# Side-chain chemistry at a nanobody–oxidoreductase interface

A site that mixes hydrophobic side chains, polar groups and exposed backbone poses a chemical problem: a binder must cover the greasy surface while replacing the hydrogen bonds that polar atoms otherwise make with water. The site considered here belongs to a PPOX class F420-dependent oxidoreductase from Streptomyces, and the binder is a nanobody (VHH). All structures and binding changes described are computational predictions, not experimental observations.

Target sequence: MTGLPPELRDLIESGPMAHLSTINPDGSPQVTVIWIGLDGDDLVSGHMSHHLKLRNIERDPRVVLSFDAPRVPGVLLNAYAVVRARASVQPSDDTWDLLNRLAKVYMAPDAEFPAPKGSGYIVRYSVERIGGVGPWASPSP

Starting nanobody: QVQLQESGGGLVQAGGSLRLSCAASGSSSSSQVFTWYRQAPGKQREWVATMAVDDDIYYASSVEGRFTLSRDNAKNTVYLQMNSLKPEDTAVYYCNLSVDGQRYWGQGTQVTVSS

Numbering is sequential along each chain and follows no antibody scheme. Each candidate carries script-chosen mutations of the working design, the best nanobody so far.

At the outset, the nanobody's CDR2 loop reaches target Trp35, the region from His47 to His51, and the stretch from Phe113 to Pro116. Its CDR3 loop lies along target residues Tyr106 to Asp110.

## The CDR3 edge and the CDR2 face

The first candidate, G101K, leaves predicted affinity essentially unchanged. The lysine keeps the glycine's backbone hydrogen bond to target Tyr106 and adds a bond to the backbone of Ser14, while nanobody Trp47 gains one to the backbone of target Pro114. These additions bring no evident benefit, and the starting design is retained.

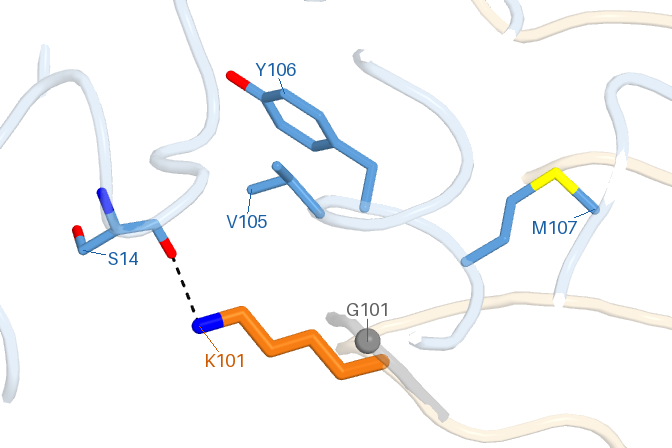
G101K beside target Ser14 and Tyr106, with the old side chain gray, the new one orange and target residues blue. In every panel, a dashed line is a polar contact in that particular model; the text follows the consensus of the predictions, so the two can differ.

With V53L+D54T+G101S+R103Y, predicted affinity falls sharply. No reliable pose emerges, so the new contacts are unknown. The mutations remove both the carboxylate that bonds to target His47 and His51 and the arginine that pairs with Asp110, plausible costs that cannot be separated here.

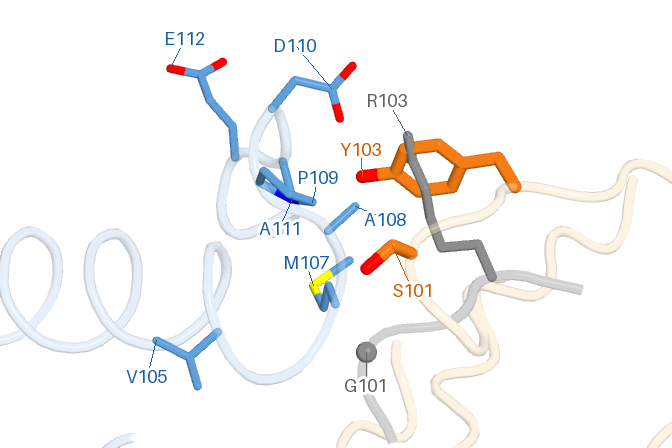
R103Y and G101S near target Met107, Ala108 and Asp110.

Q32N+V53A+Y58R+S98G also produces a large fall in predicted affinity. Nanobody Tyr58 rests against target Met48, Phe113, Ala115 and Pro116; arginine keeps only the Met48 packing, although it bonds to the backbones of Met48 and Ser119. The smaller nanobody residues Ala53 and Gly98 merely graze the target. Lost hydrophobic contact may outweigh the new hydrogen bonds.

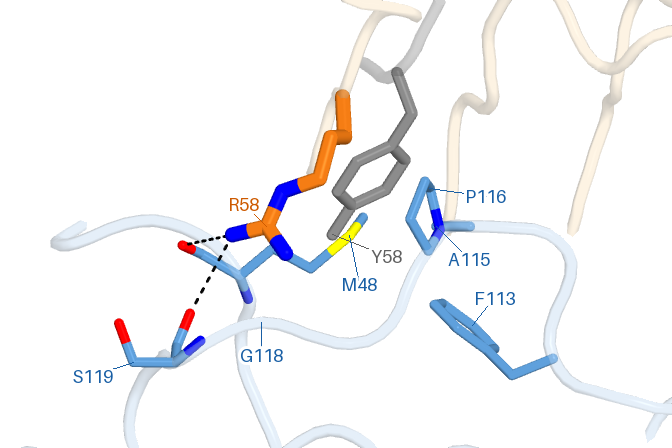
Y58R among target Met48, Phe113, Pro116 and Ser119.

Predicted affinity falls for Q32N+V33T+D54Q+S98A. Nanobody Gln54 lacks the aspartate's bonds to target His47 and His51, and nanobody Thr33 keeps target Met107 but loses Trp35. Either loss could contribute. Elsewhere on the nanobody, Ala98 still meets target Met107, and position 32 has no steady contact before or after.

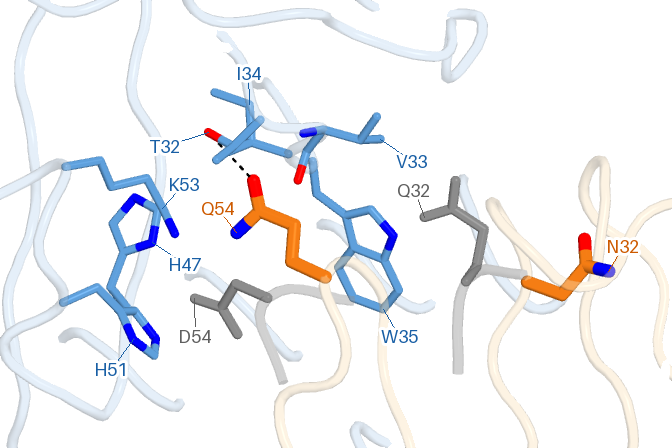
D54Q and Q32N, with target Trp35, His47 and His51.

For S31G+A52F+V53F+G101K, predicted affinity rises, and this becomes the working design. Where nanobody Ala52 only brushes target Phe113, phenylalanine packs against both Phe113 and Trp35. Nanobody Phe53 extends the valine's contact with target Val33 and Trp35 to Met17 and Ile34. The new lysine reaches target Ser14 and Gly15, and the new glycine skims Met17.

Broader hydrophobic burial is a likely explanation, especially as G101K alone is neutral, but neither ring is tested separately. The gain comes even though nanobody Val33 loses its packing and Asp54 its bond to target His47.

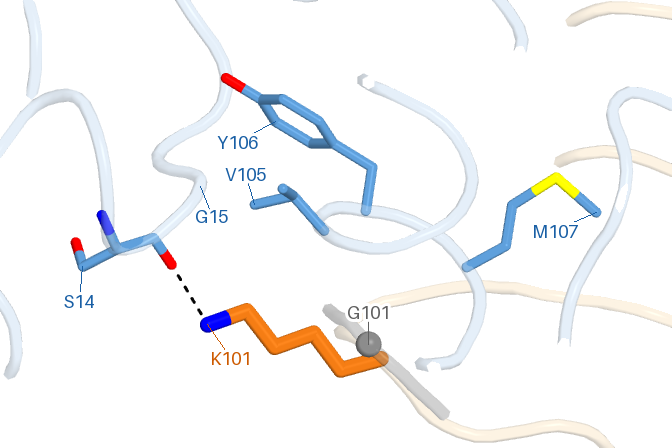
G101K beside target Ser14, Gly15 and Tyr106.

## CDR2 between target Ser49 and Pro116

T50F+F52V+D56H+R103K makes predicted affinity fall steeply, and the complex cannot be placed with confidence. In the working design, nanobody Thr50 bonds to the backbone of target Pro114, which a phenylalanine side chain cannot do. Valine also offers target Trp35 less surface than a ring does. Without a pose, these explanations remain conjecture.

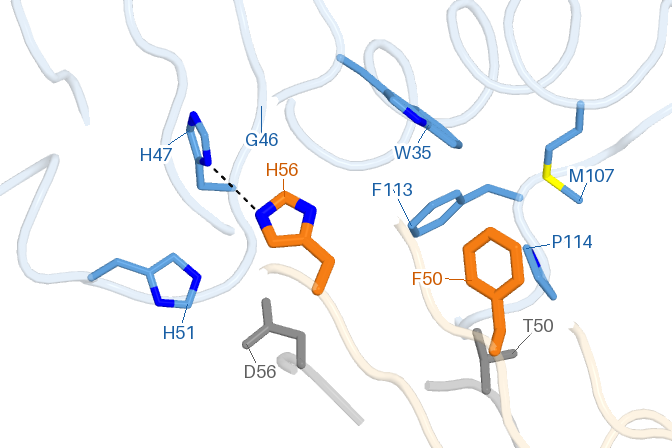
D56H and T50F, with target His51, Phe113 and Pro114.

After D56E, predicted affinity holds about level, so the aspartate stays. Nanobody Asp56 hydrogen-bonds to target Ser49 and His51; the longer glutamate keeps the Ser49 bond and leans against His51. The position seems to tolerate some variation in the reach of its carboxylate.

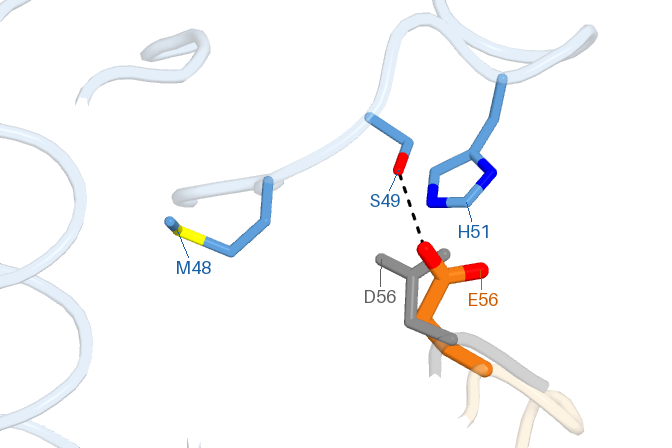
D56E beside target Met48, Ser49 and His51.

The single mutation Y58N brings a large fall in predicted affinity. Of the tyrosine's contacts with target Met48, Phe113, Ala115 and Pro116, asparagine retains only Ala115. This candidate isolates position 58, and suggests that a small polar amide cannot replace a ring spanning these nonpolar residues.

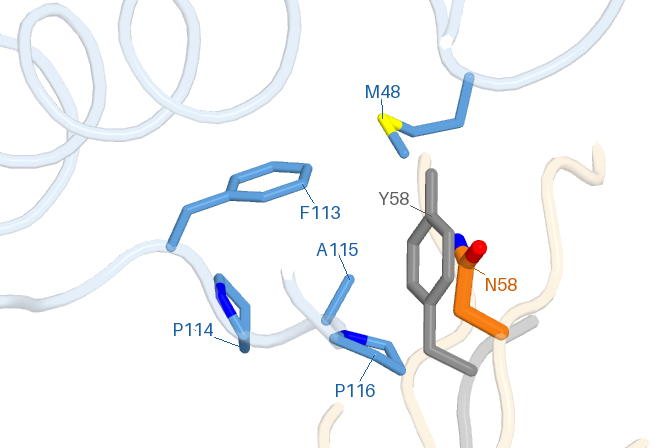
Y58N among target Met48, Phe113, Ala115 and Pro116.

With D56F, predicted affinity falls. The ring lies against target His51 but cannot reproduce the hydrogen bonds to it or to Ser49, and nanobody Phe53 loses its packing with target Val33 and Ile34. Set beside the glutamate result, this points to a preference for a hydrogen-bond acceptor over hydrophobic bulk.

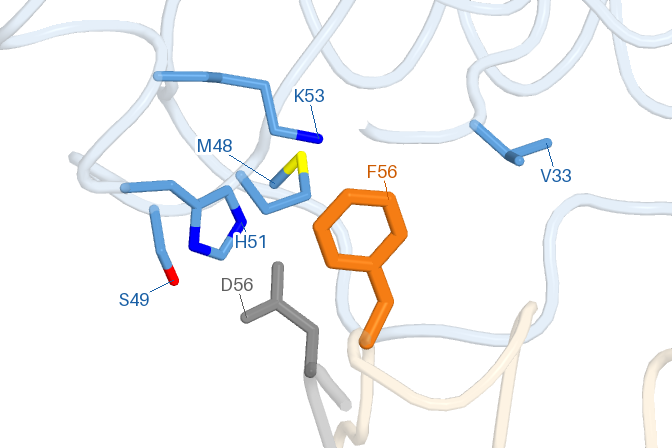
D56F near target Val33, Ser49 and His51.

Predicted affinity falls steeply for Y58Q+D100S. Glutamine, like asparagine, keeps only target Ala115, and nanobody Phe52 loses contact with target Trp35. The serine just reaches target Tyr106 from a previously uninvolved position. Given Y58N, the missing tyrosine is the likelier cause.

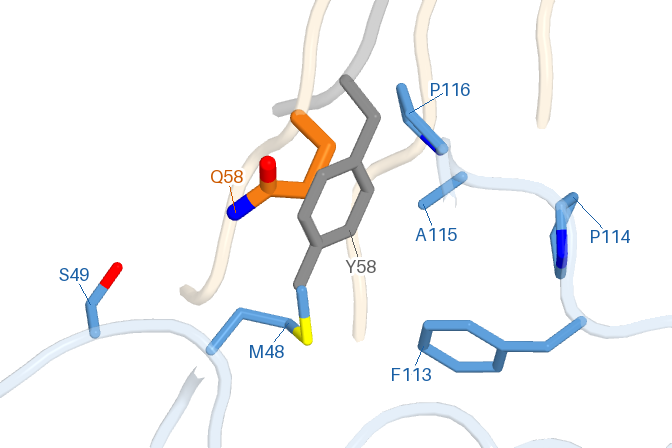
Y58Q among target Met48, Phe113, Ala115 and Pro116.

## The loops around target Trp35 and Met107

The next candidate is D54T+K101M+Q102Y+R103T, whose predicted affinity falls sharply. It yields no trustworthy pose. The side chains it replaces supply hydrogen bonds to target His51 and Ser14 and the salt bridge to Asp110, so a combined loss of polar anchoring is possible, though unconfirmed.

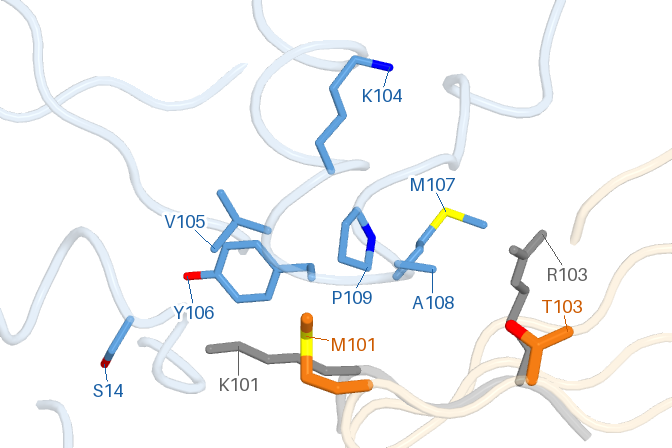
K101M and R103T near target Ser14, Tyr106 and Ala108.

G31M+F53L makes little difference to predicted affinity and is not carried forward. Leucine keeps target Val33 and Ile34 but gives up Met17 and Trp35, and the methionine finds no steady partner. Meanwhile, the nanobody's own Val33 regains target Trp35 and Met107, which may compensate for the smaller side chain at position 53.

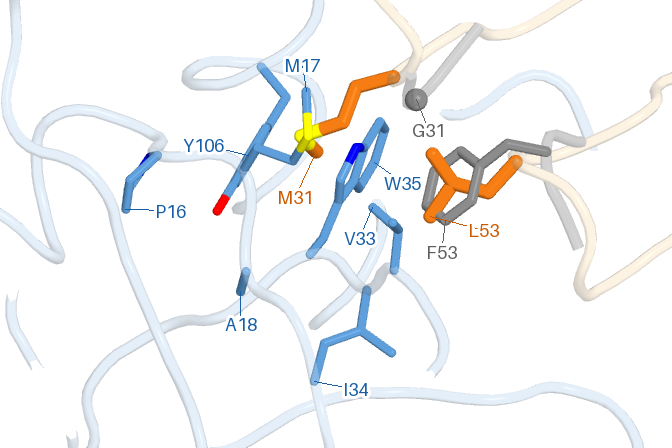
F53L and G31M, with target Met17, Val33, Ile34 and Trp35.

For G31W+T35Y+F53M+K101F, predicted affinity falls far below that of the working design, and the binding geometry is uncertain. Large rings replace nanobody Gly31 and Thr35, which lightly touch target Met17 and Pro114 respectively, and the lysine that bonds to target Ser14. Crowding is conceivable, but no contacts are available to show it.

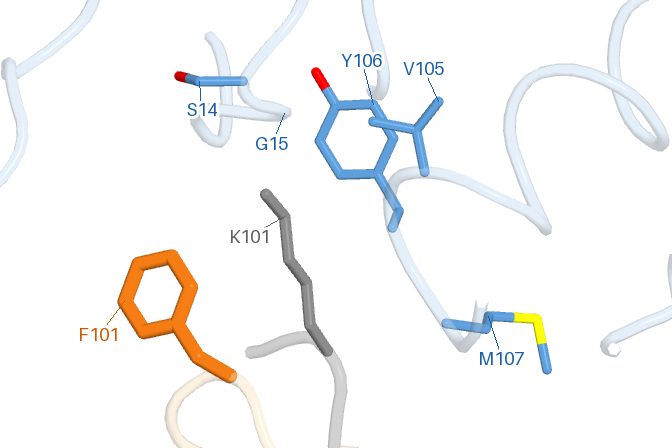
K101F, with the variant laid onto the earlier design's pose, near target Ser14, Gly15 and Tyr106.

V33L+F52Y+D100L+R103K likewise gives a steep fall in predicted affinity. Lysine preserves the charge of nanobody Arg103, yet loses the salt bridge to target Asp110 and only brushes Met107 and Ala108. Nanobody Tyr52 bonds to the backbone of target Trp35 but exchanges target Phe113 for Leu99. Of the new leucines, Leu33 meets target Trp35 and Leu100 scarcely engages. The lost Asp110 and Phe113 contacts are both reasonable suspects.

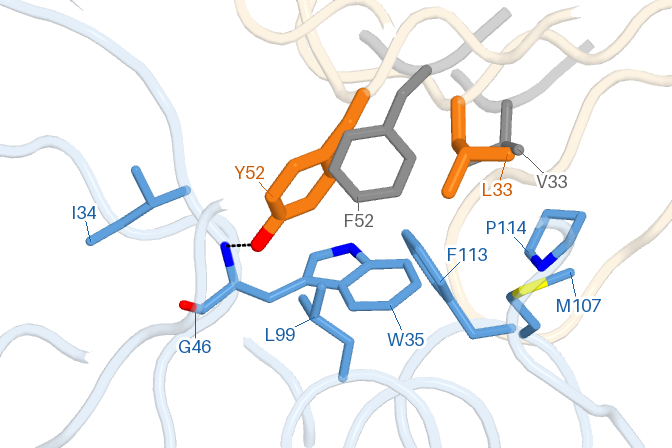
F52Y and V33L among target Trp35, Leu99, Met107 and Phe113.

## The CDR1 rim and the CDR2 turn

With S30I+S98A, predicted affinity rises, and both mutations enter the working design. Isoleucine packs against target Met17, which the serine only grazes, while alanine preserves the contact with target Met107. Nanobody Arg103 gains target Ala111, although nanobody Asp56 loses its bond to target Ser49. Better coverage of Met17 is a plausible cause, but the mutations are not tested apart.

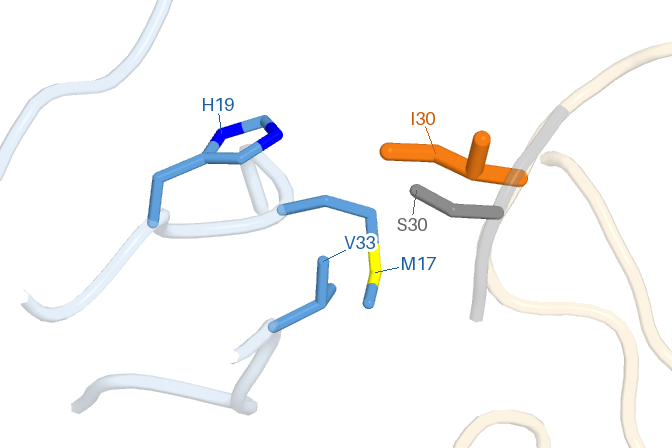
S30I beside target Met17, His19 and Val33.

Predicted affinity rises with D55G, which is also kept. Neither residue makes steady contact with the target, so the effect appears indirect. Nanobody Asp54, Asp56 and Tyr58 recover contacts with target His51, Ser49 and Phe113, respectively, while nanobody Phe52 loses target Pro114 and Lys101 its bond to target Ser14. Glycine may relax the turn or relieve repulsion between neighbouring carboxylates.

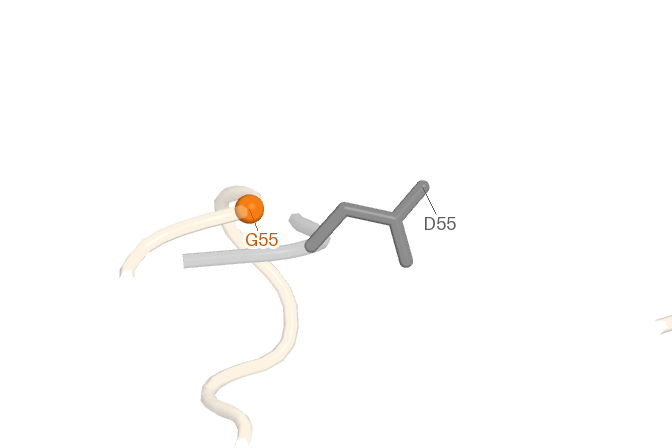
D55G, with no target residue close enough to be drawn.

## The interface as a whole

This last working design is the best overall. It carries S30I+S31G+A52F+V53F+D55G+S98A+G101K, its interface is confidently modelled, and its predicted affinity is far above that of the start.

Final nanobody: QVQLQESGGGLVQAGGSLRLSCAASGSSSIGQVFTWYRQAPGKQREWVATMFFDGDIYYASSVEGRFTLSRDNAKNTVYLQMNSLKPEDTAVYYCNLAVDKQRYWGQGTQVTVSS

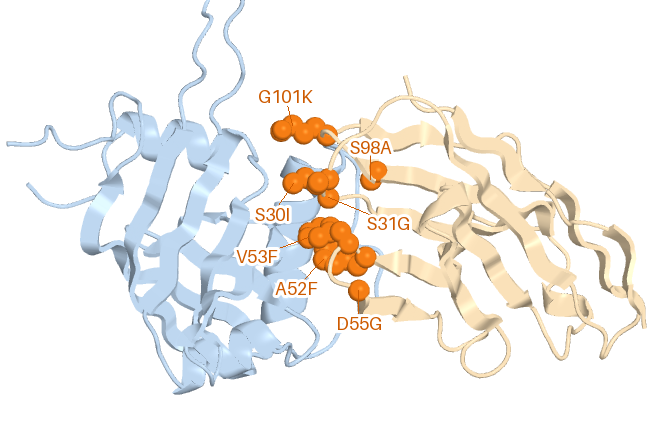
The final complex, with the target pale blue, the nanobody pale orange and side chains that differ from the start as orange spheres.

The predictions favor a hydrophobic centre built on CDR2. The clearest evidence is for nanobody Tyr58, which spans target Met48, Phe113, Ala115 and Pro116. Beside it, the favored designs place phenylalanine at position 52 against target Trp35 and Phe113, and phenylalanine, or perhaps leucine, at 53 against target Val33 and Ile34. Nanobody Ile30 covers target Met17, and a small residue at 98 meets target Met107.

Around this centre, they favor polar partners: nanobody Asp54 and a carboxylate at 56 for target His51 and Ser49, with glycine between them, and Arg103 for target Asp110. Nanobody Trp47 and Thr50 hold the backbone of target Pro114, while the backbone at 101 and 102 pairs with that of target Tyr106 and Met107.

The predictions argue against amide side chains at 58 and phenylalanine at 56. Replacing nanobody Thr50, Asp54 or Arg103 also warrants caution: predicted affinity falls in every candidate that does so, although always in the company of other mutations.